Redesigning a nanobody against a Staphylococcus aureus DUF1108 protein

The target is a DUF1108 family protein from Staphylococcus aureus, possibly a single domain of it: MLIETIATGSSGFNVDGFDFQLRVKKRAYSVEIVVLDHEGNSIDGLLVSDENDLYTALDILKQSIYEWIENNTDEQDRLINLVMKW

The starting binder is a nanobody of 124 residues: QVQLQESGGGLVQAGGSLRLSCAASGRTFRRYQAGWFRQAPGKEREFVAAINLYGDKTYDADSVKGRFAISRDNAKNTVYLQMNSLKPEDTAVYYCAASRLVSGPLGEDDVDYWGQGTQVTVSS

Predicted structure:
Amino acid sequence: MLIETIATGSSGFNVDGFDFQLRVKKRAYSVEIVVLDHEGNSIDGLLVSDENDLYTALDILKQSIYEWIENNTDEQDRLINLVMKW
Amino acid sequence: QVQLQESGGGLVQAGGSLRLSCAASGRTFRRYQAGWFRQAPGKEREFVAAINLYGDKTYDADSVKGRFAISRDNAKNTVYLQMNSLKPEDTAVYYCAASRLVSGPLGEDDVDYWGQGTQVTVSS
């Protein structure tokens, strides 16, 4: 089990012009990874007990982020952010 | 907001077989590890088996290794527990479980959603 080597903490990041925070917290036998919106509300979270599962964990959270954007932002803001990437 | 419903429990003679099903509804079940726990009267609920979200790794409690097999059909949002060579000691209420733990054996504290349970009774 490699969970003791995963750093705890939080870090901000941006997806498609929207701000999120990734929070990592150690538990007894796993690490909890939570994605928060810009107001600090939990979007989704999961537990990882093996470093080999990190890809899977990040893919699940990435999908949750895109679903959150679709459900929680208005279409005009999404179109503006898309254009600003050009 | 996953909702889990077990079925397939019942009375069976020792040495027999039974297959439990767990139907999931609500959010996409595919992203969760699925598992089975059981609780005999007067005992703590114990881990039986788990299967990762892809269905390619399984984890079994020592007491059921070689006799029980967990599987999943993500197209049907359903998890199965095939129970063979049943013993009276397998008598319990069996609970379906879903967990945000990506893979590995499950503790009770890892479970995010529980089913209501189905009774399995093995007579000698």
């Amino acid at each position: 089990m490699l969970i003791e080597t995963i750093a705890t903490g939080s870090s901000g990041f941006n997806v498609d012009g929207f701000d999120f925070q990734l929070r990592v917290k150690k538990r007894a036998y796993s690490v909890e990874i939570v994605v928060l919106d810009h107001e600090g509300n939990s979007i989704d979270g999961l537990l990882v007990s093996d470093e080999n599962d990190l890809y899977t964990a990040l893919d699940i959270l990435k999908q949750s982020i895109y679903e959150w954007i679709e459900n929680n932002t208005d279409e005009q803001d999404r179109l503006i952010n898309l254009v600003m990437k050009w | 907001q996953v909702q889990l419903q077990e079925s397939g429990g019942g009375l069976v003679q020792a040495g027999g077989s039974l297959r439990l099903s767990c139907a999931a509804s609500g959010r996409t079940f595919r992203r969760y590890q699925a598992g089975w726990f059981r609780q005999a009267p007067g005992k703590e609920r114990e881990f039986v088996a788990a299967i990762n979200l892809y269905g390619d790794k399984t984890y079994d409690a020592d007491s059921v290794k070689g006799r029980f097999a967990i599987s999943r059909d993500n197209a049907k949002n359903t998890v199965y527990l095939q129970m063979n060579s049943l013993k009276p000691e397998d008598t319990a209420v069996y609970y379906c479980a879903a967990s945000r733990l990506v893979s590995g054996p499950l503790g009770e504290d890892d479970v995010d959603y529980w089913g209501q349970g189905t009774q399995v009774t093995v007579s000698s």

The site centres on a strand of the target running from Asp44 through Gly45, Leu46 and Leu47 to Val48. Around it lie helical residues, including Asp53, Thr56, Ala57 and Glu67, and the loop residues Arg27, Tyr29, Ser30 and Ser49. Numbering is sequential along each chain, with no antibody scheme applied.

At the outset, the nanobody's CDR3 lies against that strand, with Arg100 and Val102 making backbone hydrogen bonds to the target's Leu47. Arg31 in CDR1 forms a salt bridge with Asp44, while Leu53 and Tyr54 in CDR2 rest against Thr56. Every structure and binding effect described here is a computed prediction, not a measurement. Each step makes one or two replacements in the working design, meaning the best design so far, and is compared with it.

1. Would you expect R31S and R100K to help this binder engage the target? No, they should hinder it badly. The nanobody's Arg31 had paired with the target's Asp44 and touched Ile60, while Arg100 paired with Glu32 and lay along Gly45 and Leu46, close to the like charge of Arg27. Serine gives up charge and reach, and lysine keeps the charge but offers fewer hydrogen bonds. The variant cannot be placed reliably on the target, so any blame is guesswork. Both arginines stay.

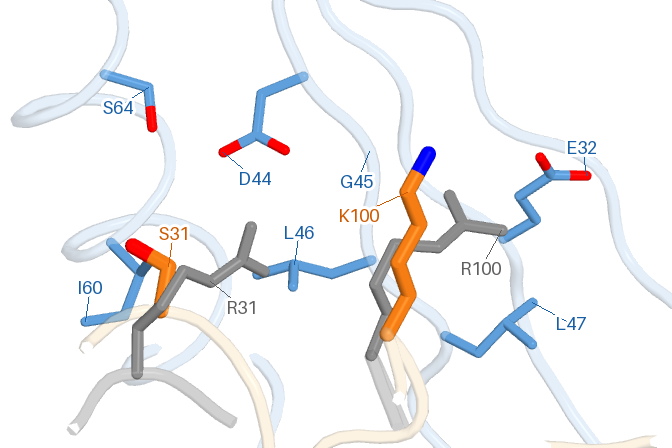
R100K and R31S near the target's Glu32, Asp44, Leu46 and Ile60, with old side chains in gray, new ones in orange and target residues in blue. In every panel, a dashed line is a polar contact in that particular model; the text follows the consensus of the predictions, so the two can differ.

2. What is the verdict on V102I and D110W, both in CDR3? A hindrance, by prediction. Ile102 keeps valine's contacts with the target's Asp53 and Thr56 and adds Leu46, Ala57 and Ile60. Trp110 meets Tyr29, Ser30 and Leu47, where aspartate only grazed Leu47. Yet the backbone hydrogen bond from position 102 to Leu47 disappears. The added bulk may push the loop out of line with the strand, though either replacement could be responsible. Neither is kept.

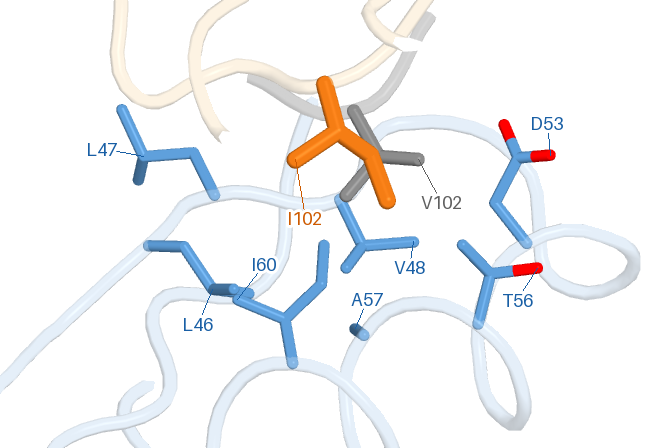
V102I among the target's Leu46, Leu47, Asp53, Thr56, Ala57 and Ile60.

3. What do R31Y and L101V mean for binding? Reduced binding is predicted. Tyrosine cannot reproduce Arg31's salt bridge with the target's Asp44, and valine is shorter than the CDR3 leucine that lay against Leu47 and Val48. Either loss could matter, but the modelled complex is too uncertain to show where the new side chains go. The starting sequence remains the working design.

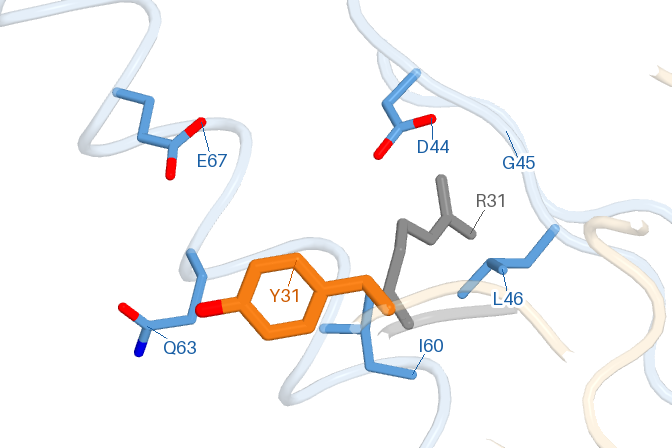
R31Y near the target's Asp44, Leu46, Ile60 and Glu67.

4. Should G107R help the nanobody engage? Yes, it is predicted to help. Gly107 in CDR3 had no lasting contact with the target, whereas arginine lies against Tyr29, plausibly because its long chain and flat, charged tip suit an aromatic ring. Elsewhere, the nanobody's Arg31 now forms a salt bridge with Glu67 and a hydrogen bond to Ser64, and Leu101 reaches Ser49. Arg100 becomes the partner of Asp44. This single replacement seems to resettle the whole interface, and it enters the working design.

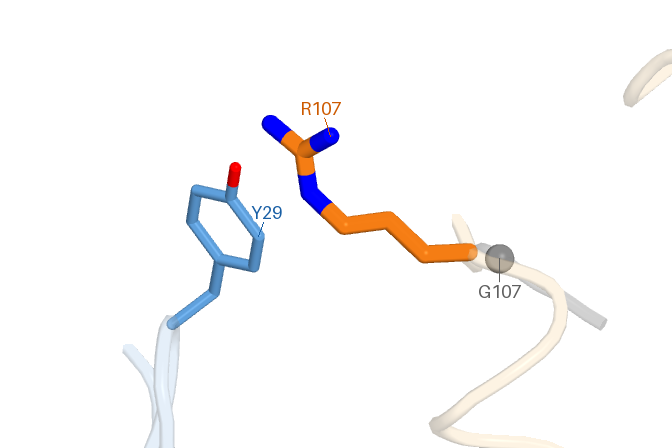
G107R beside the target's Tyr29.

5. Are L53W and R107G a help, a hindrance or neither? A large predicted hindrance. Tryptophan in CDR2 touches the target's Ile60, as leucine already did, while the return to glycine gives up Tyr29. The nanobody's Leu101 also loses Val48 and Ser49, and Asp109 loses its backbone hydrogen bond to Arg27, although Arg31 gains some packing on the helix. Undoing the previous step probably explains part of the drop, and the tryptophan may add to it. The pair is discarded.

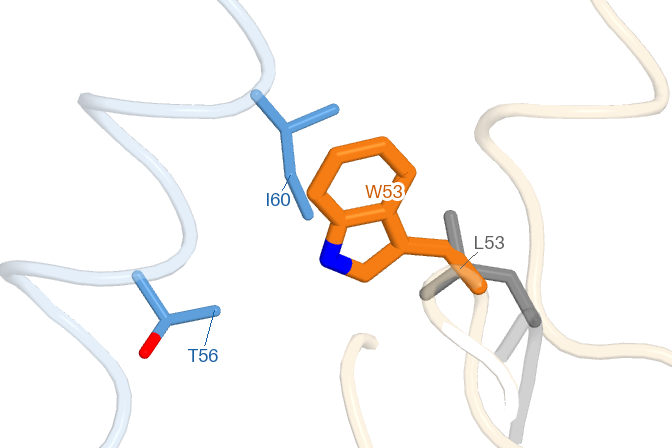
L53W near the target's Thr56 and Ile60.

6. How does binding respond to R100H and D110G? It is predicted to fall sharply. Arg100 had been pairing with the target's Asp44, hydrogen bonding to the Gly45 backbone and lying against Leu46. Histidine is shorter and mostly uncharged, so it is unlikely to do all of that. Asp110 only brushed Ser30 and Leu47, but glycine there could loosen CDR3. No dependable binding arrangement emerges to test either idea, and the working design stands.

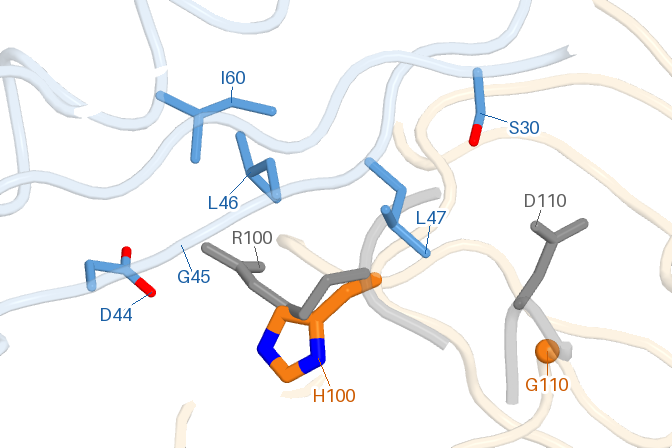
R100H and D110G with the target's Ser30, Asp44, Gly45, Leu46 and Leu47.

7. Would you expect R31Y and R100K to improve engagement? No, they should hinder it. Lys100 preserves the salt bridge to the target's Asp44, the contact with Leu46 and the backbone bond to Leu47, but misses the hydrogen bond to Gly45. Tyr31 leans on Ile60 in place of arginine's polar links to Ser64 and Glu67. The nanobody's Leu101 also slips off Ser49, and Val102 off Leu46. Arginine's branched tip may be valuable at either position, and both replacements are dropped.

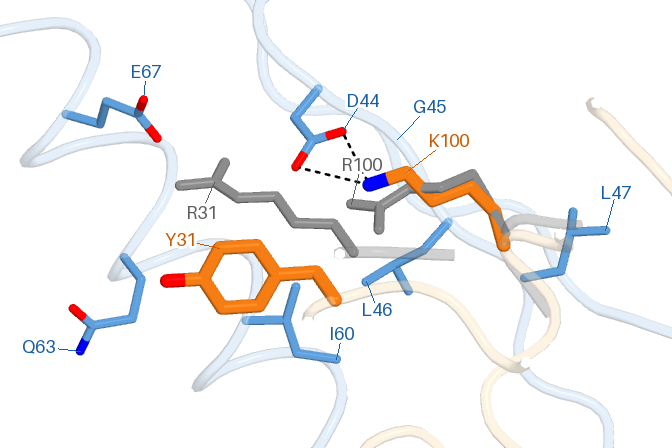
R100K and R31Y with the target's Asp44, Gly45, Leu46, Ile60 and Glu67.

8. What is the verdict on R31F and S103Y? The prediction is a severe hindrance. Phenylalanine cannot make Arg31's bonds to the target's Ser64 and Glu67. In CDR3, a large ring replaces the small serine that hydrogen bonded to Asp53, and it may not fit so close to the helix. That remains conjecture, because the variant finds no convincing position on the target. Neither replacement goes forward.

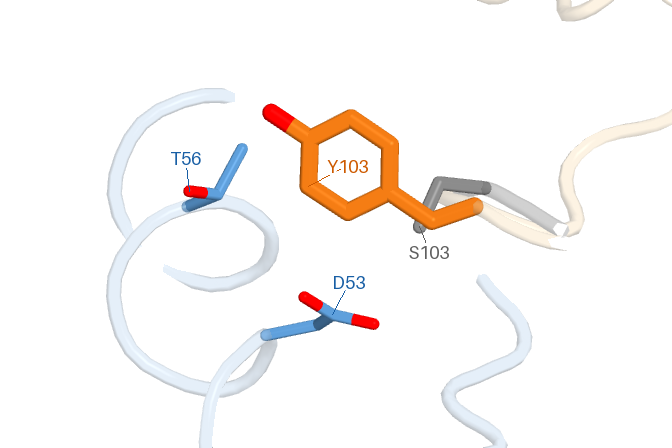
S103Y near the target's Asp53 and Thr56.

9. What follows for binding from L101V and R107V? Weaker binding is predicted. Leu101 spanned the target's Leu47, Val48 and Ser49, but valine reaches only Leu47. Val107 still touches Tyr29, though it lacks arginine's charge and length. The nanobody's Asp110 gains contacts with Arg27, Ser30 and Leu47, while its Leu53 leaves Ile60. The lost coverage of the strand is a plausible cause, although the two valines cannot be judged separately. The working design is unchanged.

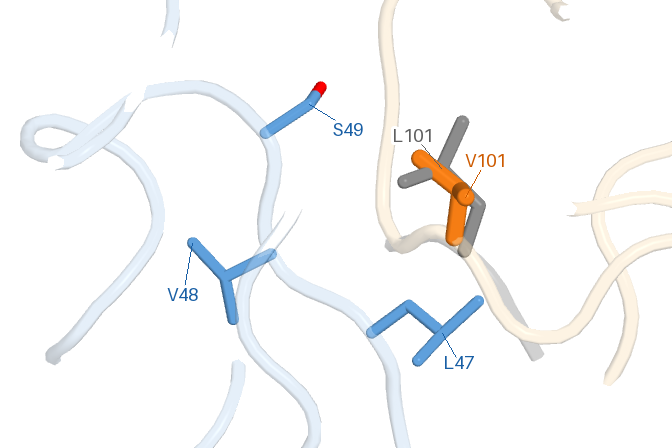
L101V against the target's Leu47, Val48 and Ser49.

10. Should L101T and V102L help the binder engage? No, they should hinder it greatly. Threonine at 101 retains only the target's Leu47. Leu102 adds Ile60 to valine's contacts but loses the backbone hydrogen bond to Leu47, just as isoleucine did in step 2, which suggests that a larger side chain here disturbs the pairing with the strand. The nanobody's Asp110 gains Arg27 and Leu47, but Arg31 lets go of Ser64 and Leu53 of Ile60. Both replacements are set aside.

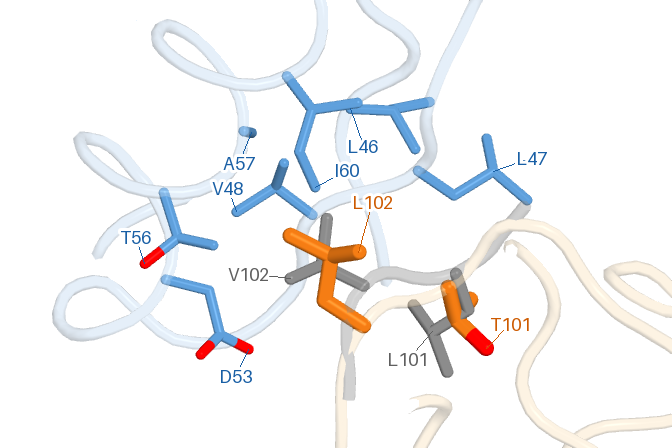
V102L and L101T with the target's Leu46, Leu47, Val48, Thr56 and Ile60.

11. Do R31M and L101T help, hinder or do neither? They are predicted to hinder. Methionine is long but uncharged, and it merely skims the target's Ile60 and Ser64. The nanobody's neighbouring Arg30 takes over the salt bridge with Glu67, and Asp110 settles against Leu47. However, Thr101 again misses Val48 and Ser49, and Asp109 loses its backbone bond to Arg27. A substitute salt bridge is apparently not enough, so Arg31 and Leu101 stay.

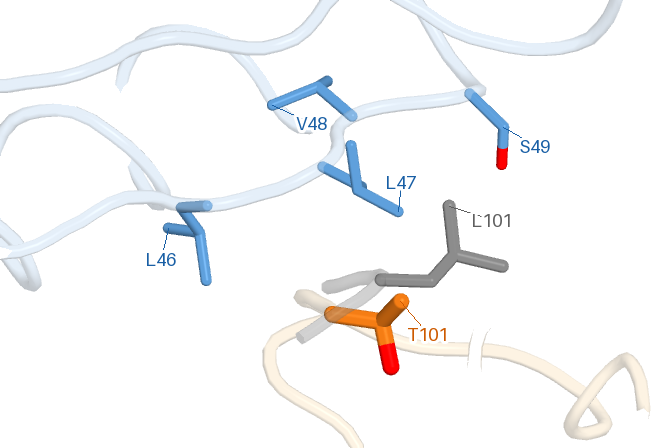
L101T beside the target's Leu47, Val48 and Ser49.

12. What is the binding consequence of Q33S and Y54R? Enhanced binding is predicted. Neither glutamine nor serine at 33 in CDR1 holds a contact with the target. In CDR2, Tyr54 grazed Thr56 and Ile60, and arginine grazes only Thr56. Further away, the nanobody's Asp110 gains a salt bridge with Arg27, a hydrogen bond to Ser30 and packing against Leu47. Meanwhile Arg31 loses Ser64, Leu53 eases off Ile60, and Ser103 loses its bond to Asp53. Extra positive charge may suit this acidic target, but the contacts do not clearly explain the gain. Both replacements join the working design.

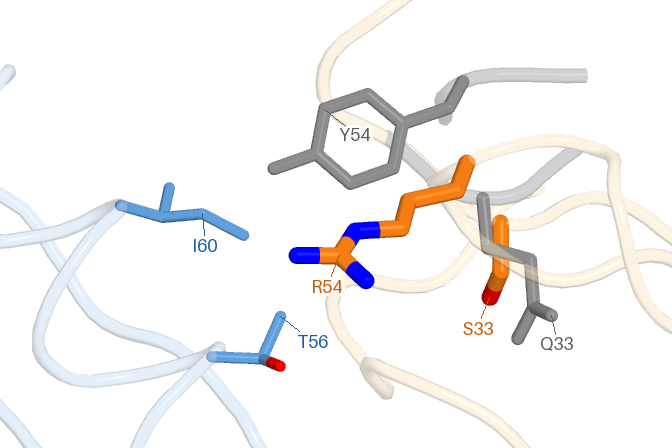
Y54R and Q33S, with the target's Thr56 and Ile60.

13. Would you expect L53I to help engagement? No, predicted engagement seems about the same. The CDR2 leucine made only glancing contact with the target's Leu46 and Ile60. Isoleucine sits more firmly against Ile60, and the nanobody's Arg54 closes on Thr56, but Asp110 loses its bonds to Arg27 and Ser30. These changes may simply cancel, and the working design keeps leucine.

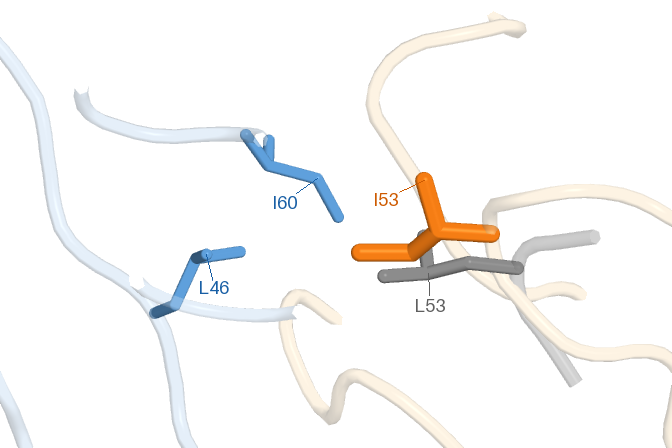
L53I near the target's Leu46 and Ile60.

14. What is the verdict on L53I together with D109P? A help, by prediction. Pro109 in CDR3 keeps the backbone hydrogen bond to the target's Arg27 and adds contact with Tyr29. Ile53 only brushes Leu46, and Arg54 again rests on Thr56. Since L53I alone made little difference, proline probably supplies the gain. Its ring suits an aromatic neighbour, it may stiffen the loop, and it removes a negative charge facing an acidic protein. Both replacements are carried forward.

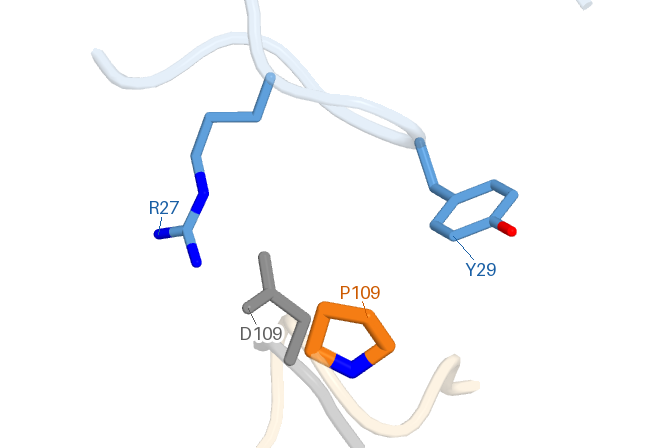
D109P with the target's Arg27 and Tyr29.

15. What does R100M do to binding? It is predicted to reduce it. Methionine still lies along the target's Gly45 and Leu46 and keeps the backbone bond to Leu47, but it cannot pair with Asp44 or donate a side-chain hydrogen bond to Gly45. The nanobody's Arg31 abandons Glu67 for Asp44, and Pro109 loses its bond to Arg27. With just one replacement made, this is good evidence that arginine's polar tip contributes beyond packing. Arg100 stays.

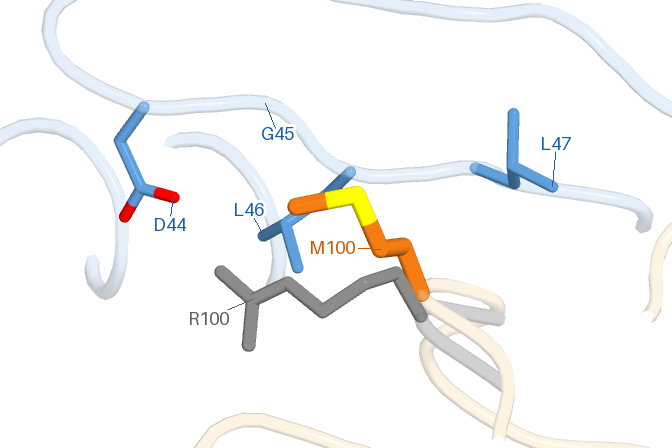
R100M along the target's Asp44, Gly45, Leu46 and Leu47.

16. Should L101I and P109N help the nanobody engage? No, they should hinder it. Isoleucine is the same size as leucine, yet it touches only the target's Leu47, losing Val48 and Ser49. Like valine and threonine, it branches next to the backbone, so shape seems to matter here. Asn109 keeps the backbone bond to Arg27 but gives up Tyr29, and the nanobody's Asp110 loses its hydrogen bond to Ser30. Either replacement could carry the cost, and neither is kept.

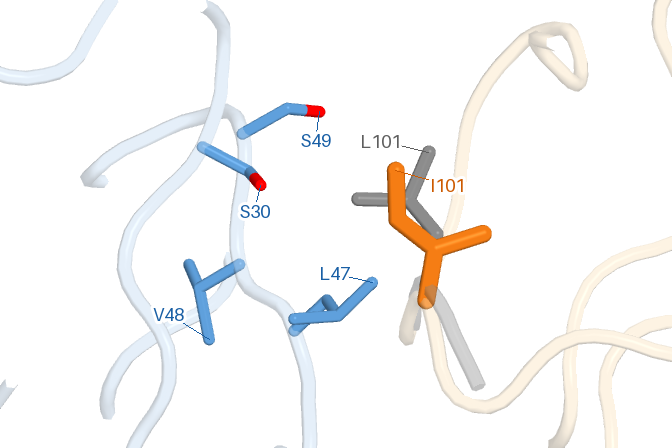
L101I with the target's Ser30, Leu47, Val48 and Ser49.

The best design overall comes from step 14 and carries Q33S, L53I, Y54R, G107R and D109P. It is predicted to bind far better than the start, with a confidently modelled interface.

Its sequence is: QVQLQESGGGLVQAGGSLRLSCAASGRTFRRYSAGWFRQAPGKEREFVAAINIRGDKTYDADSVKGRFAISRDNAKNTVYLQMNSLKPEDTAVYYCAASRLVSGPLREPDVDYWGQGTQVTVSS

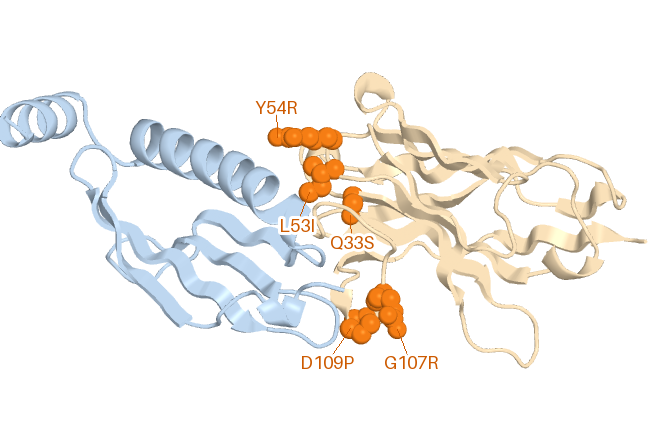
The final complex, with the target in pale blue, the binder in pale orange and side chains that differ from the start as orange spheres.

The predictions favor a binder whose CDR3 pairs backbone to backbone with the target's Leu47. Position 100 is best served by arginine, which reaches both Asp44 and the Gly45 backbone. Leucine at 101 covers Leu47 through Ser49, and a compact valine at 102 fits against Leu46, Thr56 and Ala57 while preserving the pairing. Further along the loop, the models favor Arg107 and Pro109 against the target's Tyr29, with Asp110 meeting Arg27 and Ser30. Outside CDR3, Arg31 supplies a positive partner for Glu67 and Arg54 rests on Thr56, while position 53 accepts leucine or isoleucine.

The same predictions argue against removing the charge at binder position 100 and, less firmly because the replacements came in pairs, against an uncharged residue at 31, early branching at 101, extra bulk at 102 and large rings at 53, 103 or 110. Added packing does not appear to repay a lost backbone bond to the target's strand.